Mutating a 64-residue minibinder against an LC3C-like protein

The target was microtubule-associated proteins 1A/1B light chain 3C-like, from Atherinomorphae.

Target sequence: MAPFEKSMEMTPFKQRKCLATRKDEVCNIRSKFPNKLPVIVERYIREKTLPLLDKTKFLVPSELTLGQFLCLLRNKIALDQTQTLFLLVAERSMSCMSSSMGEIYSRFRDADGFLYITYASQEVFGAPRPAGRPPR

Starting binder sequence: SEEEKDEIYEEILRVADKIADIAEEKGIMTEKQANAFFYRIYILANGDKELLEILKEILEKLEQ

Predicted structure:
């Protein structure tokens, strides 16, 4: 059961739920919480050291900055100050820590209406980015 | 279940908003304190039924 459970727990949100369901969930969230952004946060599939979050779906205030959201995630994972947490937006999108989550949502939300964010302990190797490092 | 955790998470945020609003209205908290309280709950929020039950008890006492 443990290997099967690990596989099911690591199954990406898009693979666990069909498009129609995901759109319905966004519509429901936007109705109940018009001032919050529906965000899916998942651990990078190849991550070895960071724990899984105990939830995937987050309601994020639009005025929160990416940097503030990073701090929130660090607290939820209980990382100490020496552990590094990287956020990936839209696979390989640039991340600017001073950008608001509302700005990021409008630019990078998925067609289903969710914003997808992946977290990892290291910059992802082999990613198709021209610079190969995060923006300053 | 995942759906149950999501419902609990949403309810935690809703109840925390109500607590903050009522506490501010009654003068128990300043605006700054109410915002800090909500943000603290926002950080802690997940599918935890125990947290939700605690918040519901606080809200019930505030509404009396």
């Amino acid at each position: 059961m443990a290997p099967f459970e690990k596989s099911m727990e690591m199954t990406p949100f898009k693979q666990r739920k069909c498009l129609a369901t995901r759109k319905d969930e966004v519509c429901n969230i936007r109705s109940k919480f018009p001032n919050k952004l529906p965000v899916i946060v998942e651990r990078y599939i190849r991550e070895k050291t960071l724990p899984l979050l105990d939830k995937t779906k987050f309601l994020v205030p639009s005025e929160l900055t990416l940097g503030q959201f990073l701090c929130l995630l660090r607290n939820k994972i209980a990382l100490d100050q020496t552990q590094t947490l990287f956020l990936l937006v839209a696979e390989r999108s640039m991340s600017c820590m001073s950008s608001s989550m509302g700005e990021i949502y409008s630019r990078f939300r998925d067609a289903d209406g969710f914003l997808y964010i992946t977290y990892a302990s290291q910059e992802v190797f082999g990613a198709p980015r021209p610079a190969g490092r995060p923006p300053r | 279940s995942e759906e149950e955790k999501d419902e609990i998470y949403e309810e935690i945020l809703r109840v925390a908003d109500k607590i903050a609003d009522i506490a501010e209205e009654k003068g128990i908290m300043t605006e700054k304190q109410a915002n800090a309280f909500f943000y603290r709950i926002y950080i802690l929020a997940n599918g935890d039924k125990e947290l939700l039950e605690i918040l519901k008890e606080i809200l019930e006492k505030l509404e009396q």

All structures and outcomes below were predicted by computation, and none was measured experimentally.

Mutant 1. Tyr9Trp was predicted to make binding weaker than in the starting design, which served as the first baseline (the best design so far). In the binder's first helix, Tyr9 had rested against target Lys55, Phe58 and Leu59 and hydrogen-bonded to the Leu59 backbone. The mutant could not be placed reliably on the target. Tryptophan is bulkier and lacks the hydroxyl, so it may have fitted this site poorly.

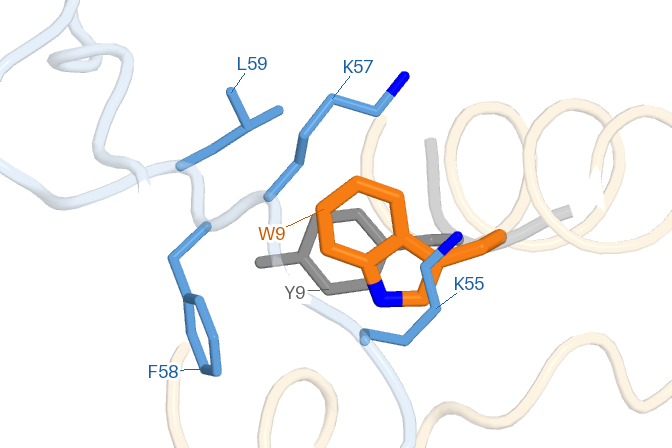
Tyr9Trp beside target Lys55, Lys57, Phe58 and Leu59, with the old side chain gray, the new one orange and target residues blue. Each close-up shows one of several predicted models, with close polar atoms joined by dashes; the discussion ignores those that don't recur across predictions.

Mutant 2. Versus the baseline, Glu2Lys+Ile43Arg was predicted to be the weaker binder. Binder Glu2 had formed a salt bridge with target Arg16, while the backbone of Ile43, in the binder's second helix, had hydrogen-bonded to target Lys76. No dependable binding mode emerged. Both mutations put positive charge near basic target residues, so either could have been responsible.

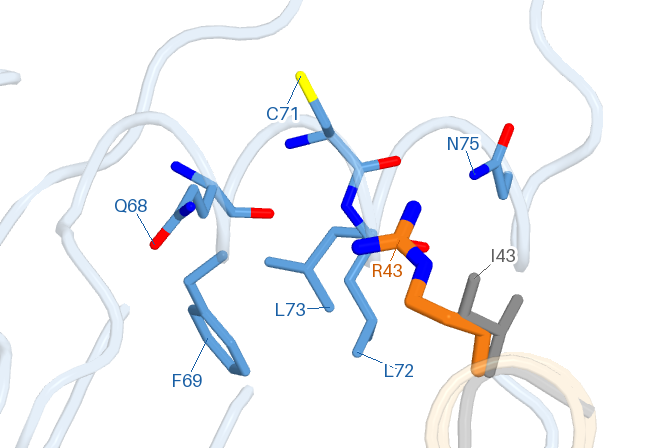
Ile43Arg, overlaid on the baseline pose, near target Phe69, Leu72, Leu73 and Asn75.

Mutant 3. The prediction for Tyr9Trp+Glu10Asp was a loss in affinity. Binder Glu10 had paired with target Lys32 and lain against target Phe33, and aspartate kept its charge on a shorter side chain. The mutant's position was uncertain. Since Tyr9Trp had fared similarly alone, little could be inferred about the aspartate.

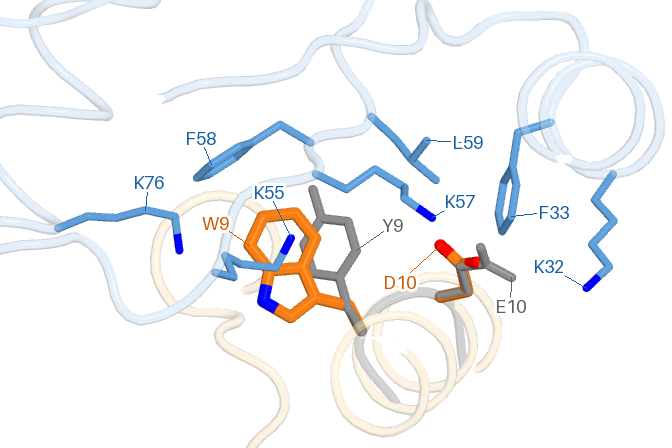
Tyr9Trp+Glu10Asp, overlaid on the baseline pose, near target Lys32, Phe33, Phe58 and Leu59.

Mutant 4. Glu10Arg+Gly47Ala yielded a binder expected to grip the target less firmly than the baseline. Arginine reversed the charge facing target Lys32, while alanine restricted a binder loop position that had no lasting target contact. No trustworthy complex was obtained, and repulsion could not be distinguished from loop strain as the cause.

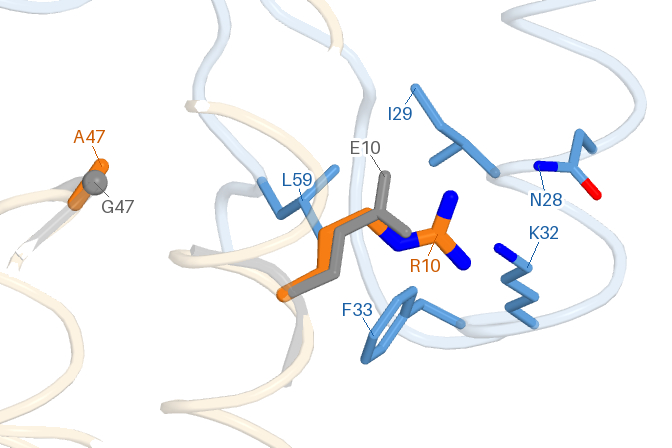
Glu10Arg+Gly47Ala, overlaid on the baseline pose, with target Ile29, Lys32, Phe33 and Leu59.

Mutant 5. The Glu24Leu change was predicted to help binding greatly and became the new baseline. Neither side chain at this first-helix position engaged the target. Elsewhere, binder Leu13 gained contact with target Phe33 and Lys36, and binder Ile43 with target Asn75, while binder Tyr42 left target Leu59. Leucine may have steadied the binder's fold, but the contacts offered no direct explanation.

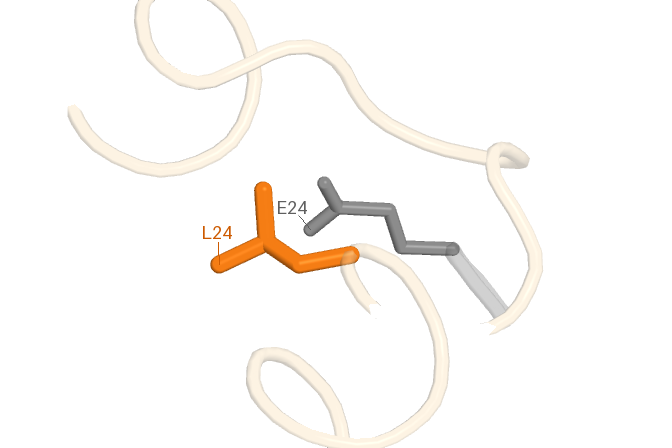
Glu24Leu, with no target residue near enough to be drawn.

Mutant 6. Asp17Gly+Leu44Met was predicted to make binding much weaker. In the baseline, binder Asp17 had formed a salt bridge with target Lys36, and binder Leu44 had only grazed target Lys76. The mutant had no well-defined placement. Glycine removed the charge and may have loosened the first helix, although its effect was not separated from the methionine's.

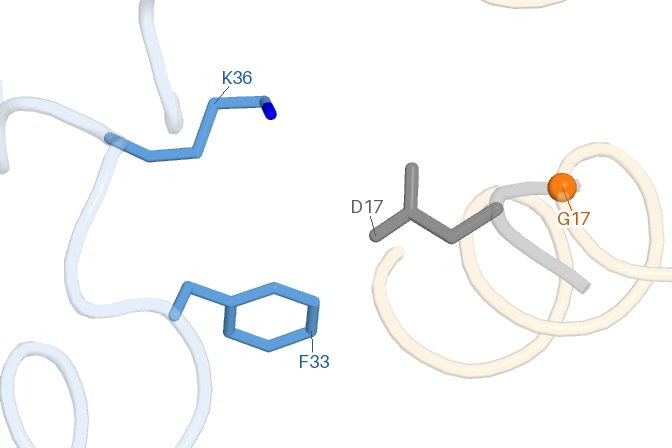
Asp17Gly beside target Phe33 and Lys36.

Mutant 7. Versus the baseline, Asn35Lys+Leu51Ala was predicted to be a far stronger binder, and both mutations were carried forward. These positions, in the second and third helices, had no persistent target contact before or after. Binder Phe38 and Tyr39 now met target Pro61, while binder Asp17 lost its salt bridge and binder Arg14 approached the like-charged target Lys32. The benefit was presumably indirect and could not be assigned to either mutation.

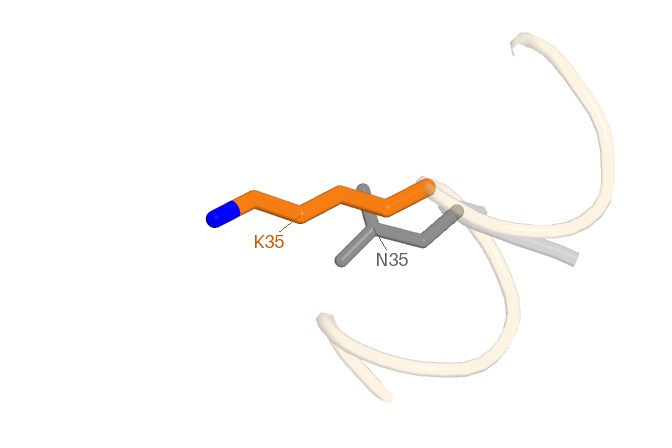
Asn35Lys, with no target residue within drawing range.

Mutant 8. The prediction for Leu44Phe+Asn46Asp was a large loss in affinity. Phenylalanine preserved the binder's packing and backbone hydrogen bond with target Lys76 and also reached target Asn75. In the following binder loop, Asn46 had hydrogen-bonded to target Asp54 and Lys76, whereas aspartate lost those bonds and set a negative charge beside Asp54. Repulsion was a plausible cause, though the mutations were not tried separately.

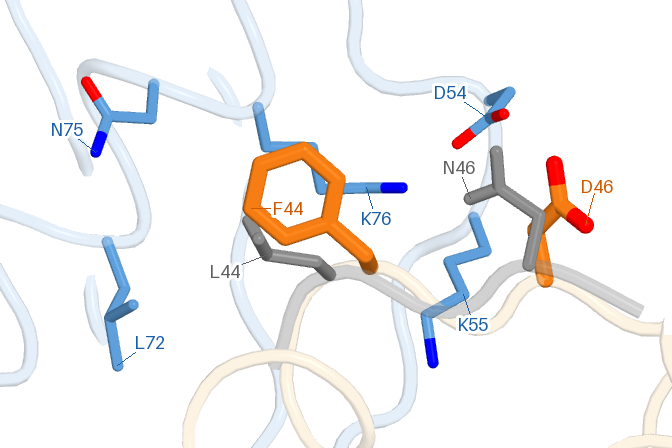
Leu44Phe+Asn46Asp among target Asp54, Lys55, Leu72, Asn75 and Lys76.

Mutant 9. Leu13Ser yielded a binder expected to hold the target far less firmly than the baseline. Binder Leu13 had reached from the first helix to both target Phe33 and Leu59, but serine touched only Phe33. The small polar side chain probably left this hydrophobic patch poorly covered.

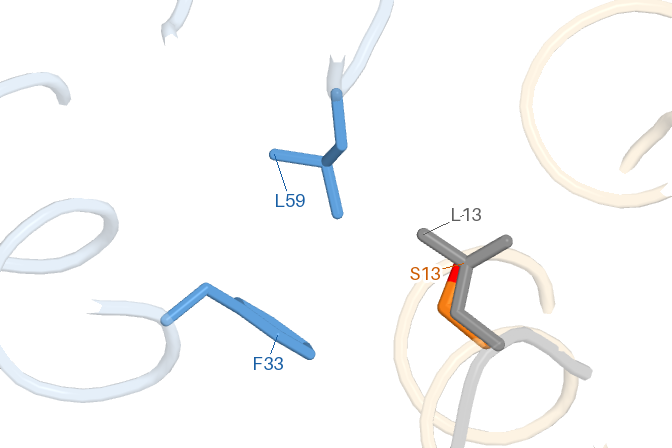
Leu13Ser next to target Phe33 and Leu59.

Mutant 10. The Glu10Leu+Arg14Ile change was predicted to hurt binding severely. Binder Leu10 gave up the salt bridge to target Lys32 and lay against target Phe33 and Leu59. Binder Ile14 still touched Phe33 and removed arginine's positive charge from beside Lys32. However, binder Tyr9 lost its packing with Leu59, and binder Ile43 its backbone bond to target Lys76. The new hydrophobic residues may have disturbed the neighboring fit.

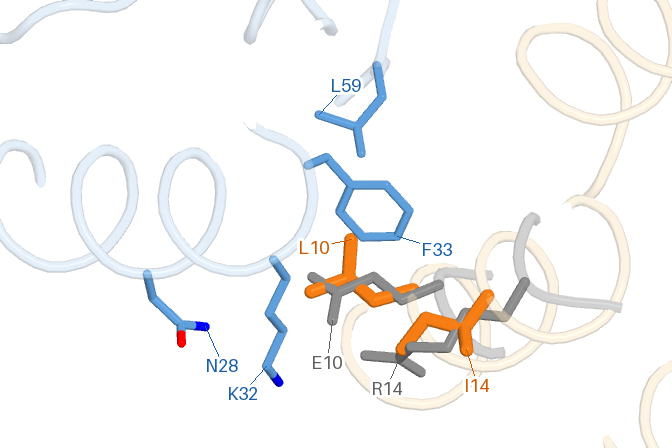
Glu10Leu+Arg14Ile facing target Asn28, Lys32, Phe33 and Leu59.

Mutant 11. Asp6Tyr+Phe38Leu was predicted to make binding stronger and became the baseline. Binder position 6 exchanged a salt bridge with target Lys57 for packing against it, which an aromatic ring can do along lysine's hydrocarbon stem. Binder Leu38 lost phenylalanine's contact with target Pro61. Meanwhile, binder Asp17 regained target Lys36, and binder Ile43 reached target Phe58. Either mutation might have supplied the gain.

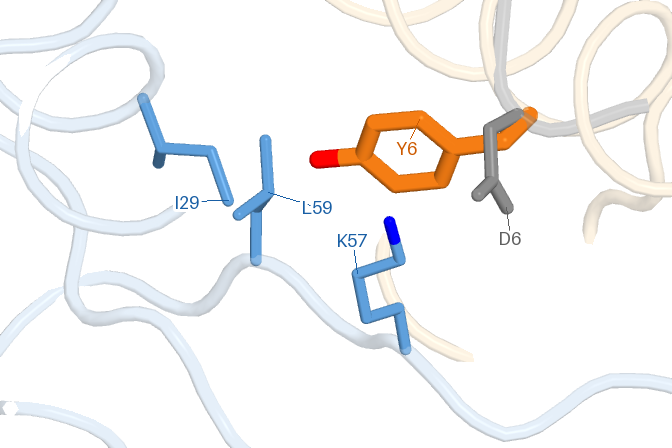
Asp6Tyr near target Ile29, Lys57 and Leu59.

Mutant 12. Versus the baseline, Ile43Phe+Asn46Tyr was predicted to be a far weaker binder. Binder Ile43 had nestled among target Phe58, Phe69 and Leu72. Phenylalanine additionally reached target Val60 but lost the backbone bond to target Lys76. Binder Tyr46 gave up asparagine's hydrogen bonds to target Asp54 and Lys76, instead bonding through the backbone to Lys55 and leaning on Lys57 and Leu59. The whole binder shifted, suggesting that the original arrangement could not accommodate the pair of rings.

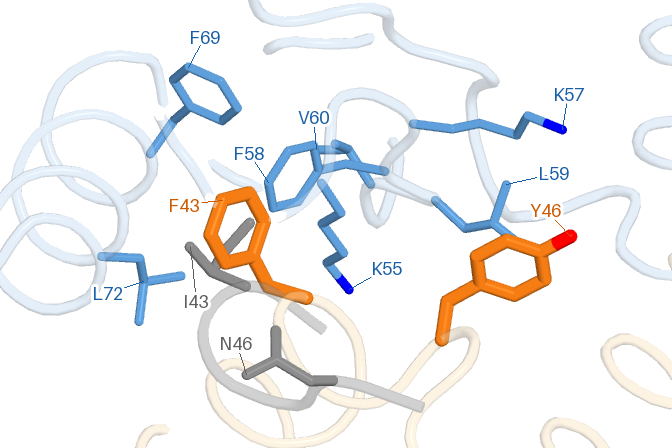
Ile43Phe+Asn46Tyr with target Lys55, Lys57, Phe58, Leu59, Val60, Phe69 and Leu72.

Mutant 13. The prediction for Glu10Asp alone was a large loss in affinity. Aspartate retained both the salt bridge with target Lys32 and the contact with target Phe33, so its own contacts did not explain the result. Binder Tyr9 did lose target Phe58, hinting that the shorter side chain altered how the first helix sat.

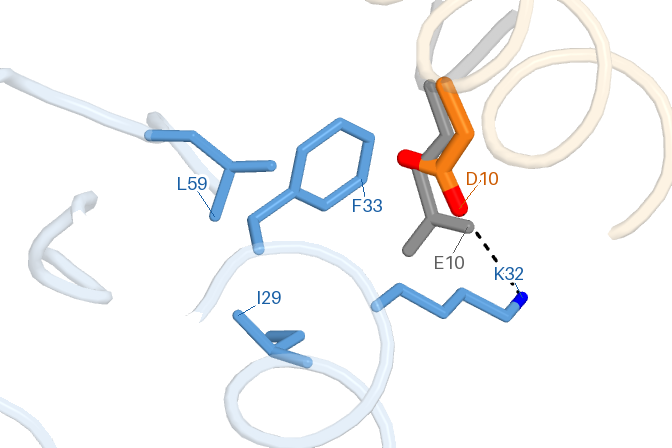
Glu10Asp beside target Ile29, Lys32, Phe33 and Leu59.

Mutant 14. Arg14Tyr+Ile43Phe yielded a binder expected to grip less firmly than the baseline. Binder Tyr14 removed the like charge near target Lys32 but only brushed target Phe33. Binder Phe43 kept isoleucine's contacts and added target Val60 and Leu64, yet binder Leu44 lost its contact with target Asn75 and its backbone bond to target Lys76. The larger ring may have displaced its neighbor, although Tyr14 could also have contributed.

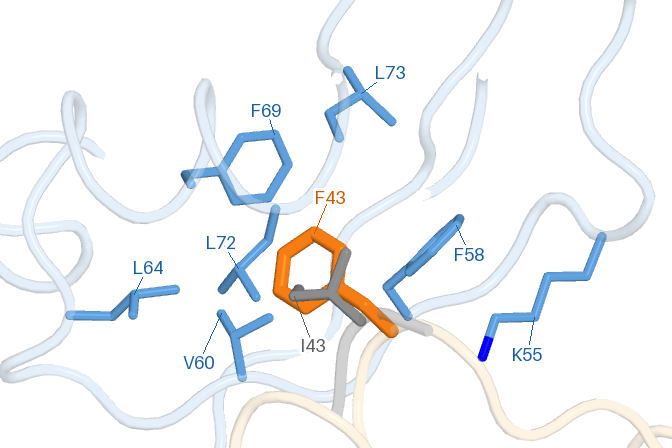
Ile43Phe among target Phe58, Val60, Leu64, Phe69 and Leu72.

Mutant 15. The Tyr9Asp change was predicted to hurt binding greatly. Aspartate formed a salt bridge with target Lys55 but lost tyrosine's packing against target Lys55, Phe58 and Leu59, along with the hydrogen bond to the Leu59 backbone. Taken with the tryptophan result, this suggested that tyrosine's particular shape and hydroxyl suited the site.

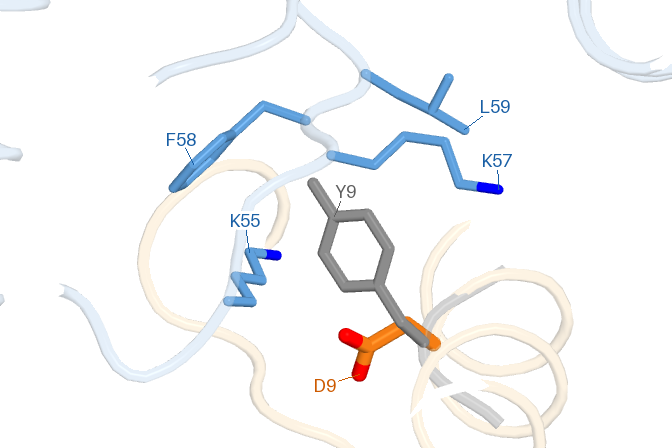
Tyr9Asp beside target Lys55, Lys57, Phe58 and Leu59.

Mutant 16. Glu10Asn was predicted to make binding much weaker. Asparagine stayed against target Phe33 but could not form the salt bridge with target Lys32, and binder Tyr9 again lost target Phe58. Because aspartate had kept the bridge and also fared badly, charge alone was an insufficient explanation. Both short polar residues favor helices less than glutamate does, which may have mattered.

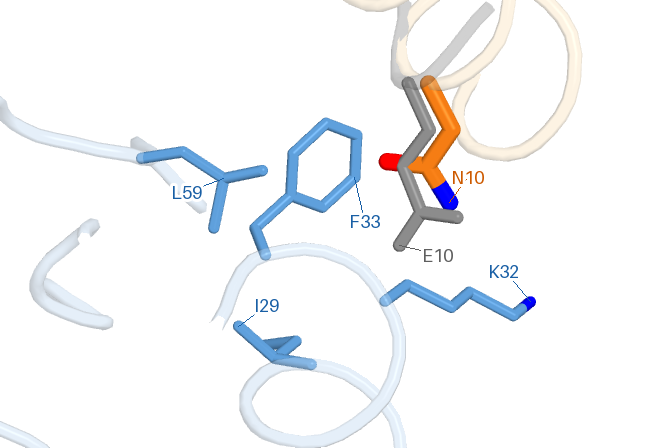
Glu10Asn near target Ile29, Lys32, Phe33 and Leu59.

Mutant 17. Versus the baseline, Glu10Ala+Leu44Tyr was predicted to be about as good a binder and was not adopted. Binder Ala10 lost the salt bridge to target Lys32 but still touched target Phe33. Binder Tyr44 kept its packing and backbone bond with target Lys76 and exchanged target Asn75 for Leu72. Either small, helix-favoring alanine was tolerated without the bridge, or the tyrosine offset its cost.

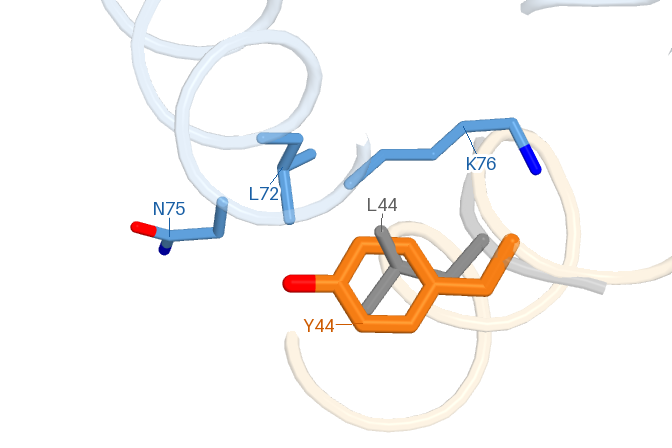
Leu44Tyr beside target Leu72, Asn75 and Lys76.

Mutant 18. The prediction for Arg40Phe was no real difference in affinity, and the baseline was kept. In the binder's second helix, Arg40 had scarcely reached target Leu72, whereas phenylalanine sat against it. Binder Tyr9, however, lost its packing with target Phe58 and Leu59, so gains and losses may have balanced.

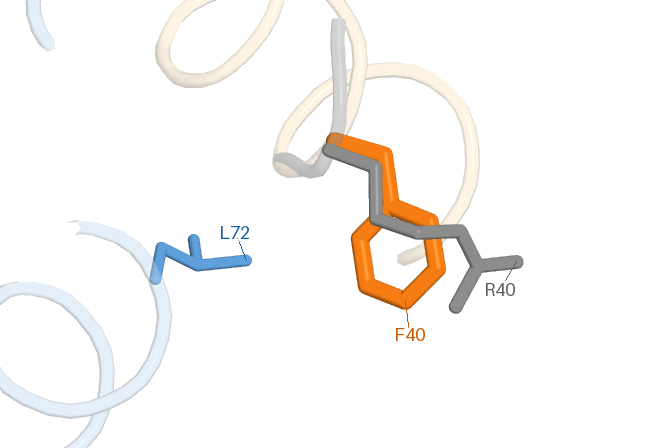
Arg40Phe next to target Leu72.

The best design overall was mutant 11, which carried Asp6Tyr+Glu24Leu+Asn35Lys+Phe38Leu+Leu51Ala. Its interface was modelled with confidence, and it was predicted to bind far better than the starting design.

Final binder sequence: SEEEKYEIYEEILRVADKIADIALEKGIMTEKQAKAFLYRIYILANGDKEALEILKEILEKLEQ

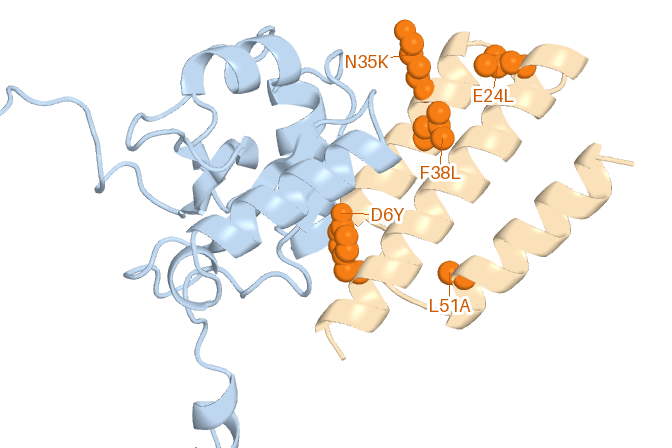
The final complex, with the target pale blue, the binder pale orange and side chains differing from the start shown as orange spheres.

Against this target, the predictions favored hydrophobic packing bordered by polar contacts. In the binder's first helix, they favored tyrosine at position 9, against target Lys55, Phe58 and Leu59, and leucine at 13, against Leu59. Glutamate at binder position 10 suited target Lys32 and Phe33. Binder Glu2 and Asp17 paired with target Arg16 and Lys36, and binder Tyr6 lay along target Lys57, although none was tested alone.

In the second helix, binder Tyr39 and Tyr42 covered target Pro61. The preferred designs kept the aliphatic Ile43 among target Phe58, Phe69 and Leu72, backbone bonds from binder positions 43 and 44 to target Lys76, and a neutral binder Asn46 bonding to target Asp54 and Lys76. The largest predicted gains came from outside the interface, with Leu24 and with Lys35 and Ala51 together.

The predictions disfavored tryptophan or aspartate at binder position 9, serine at 13, and aspartate or asparagine at 10. With less certainty, because these came in pairs, they also disfavored positive charge at 2, 10 or 43, leucine at 10, glycine at 17, phenylalanine at 43, and aspartate or tyrosine at 46.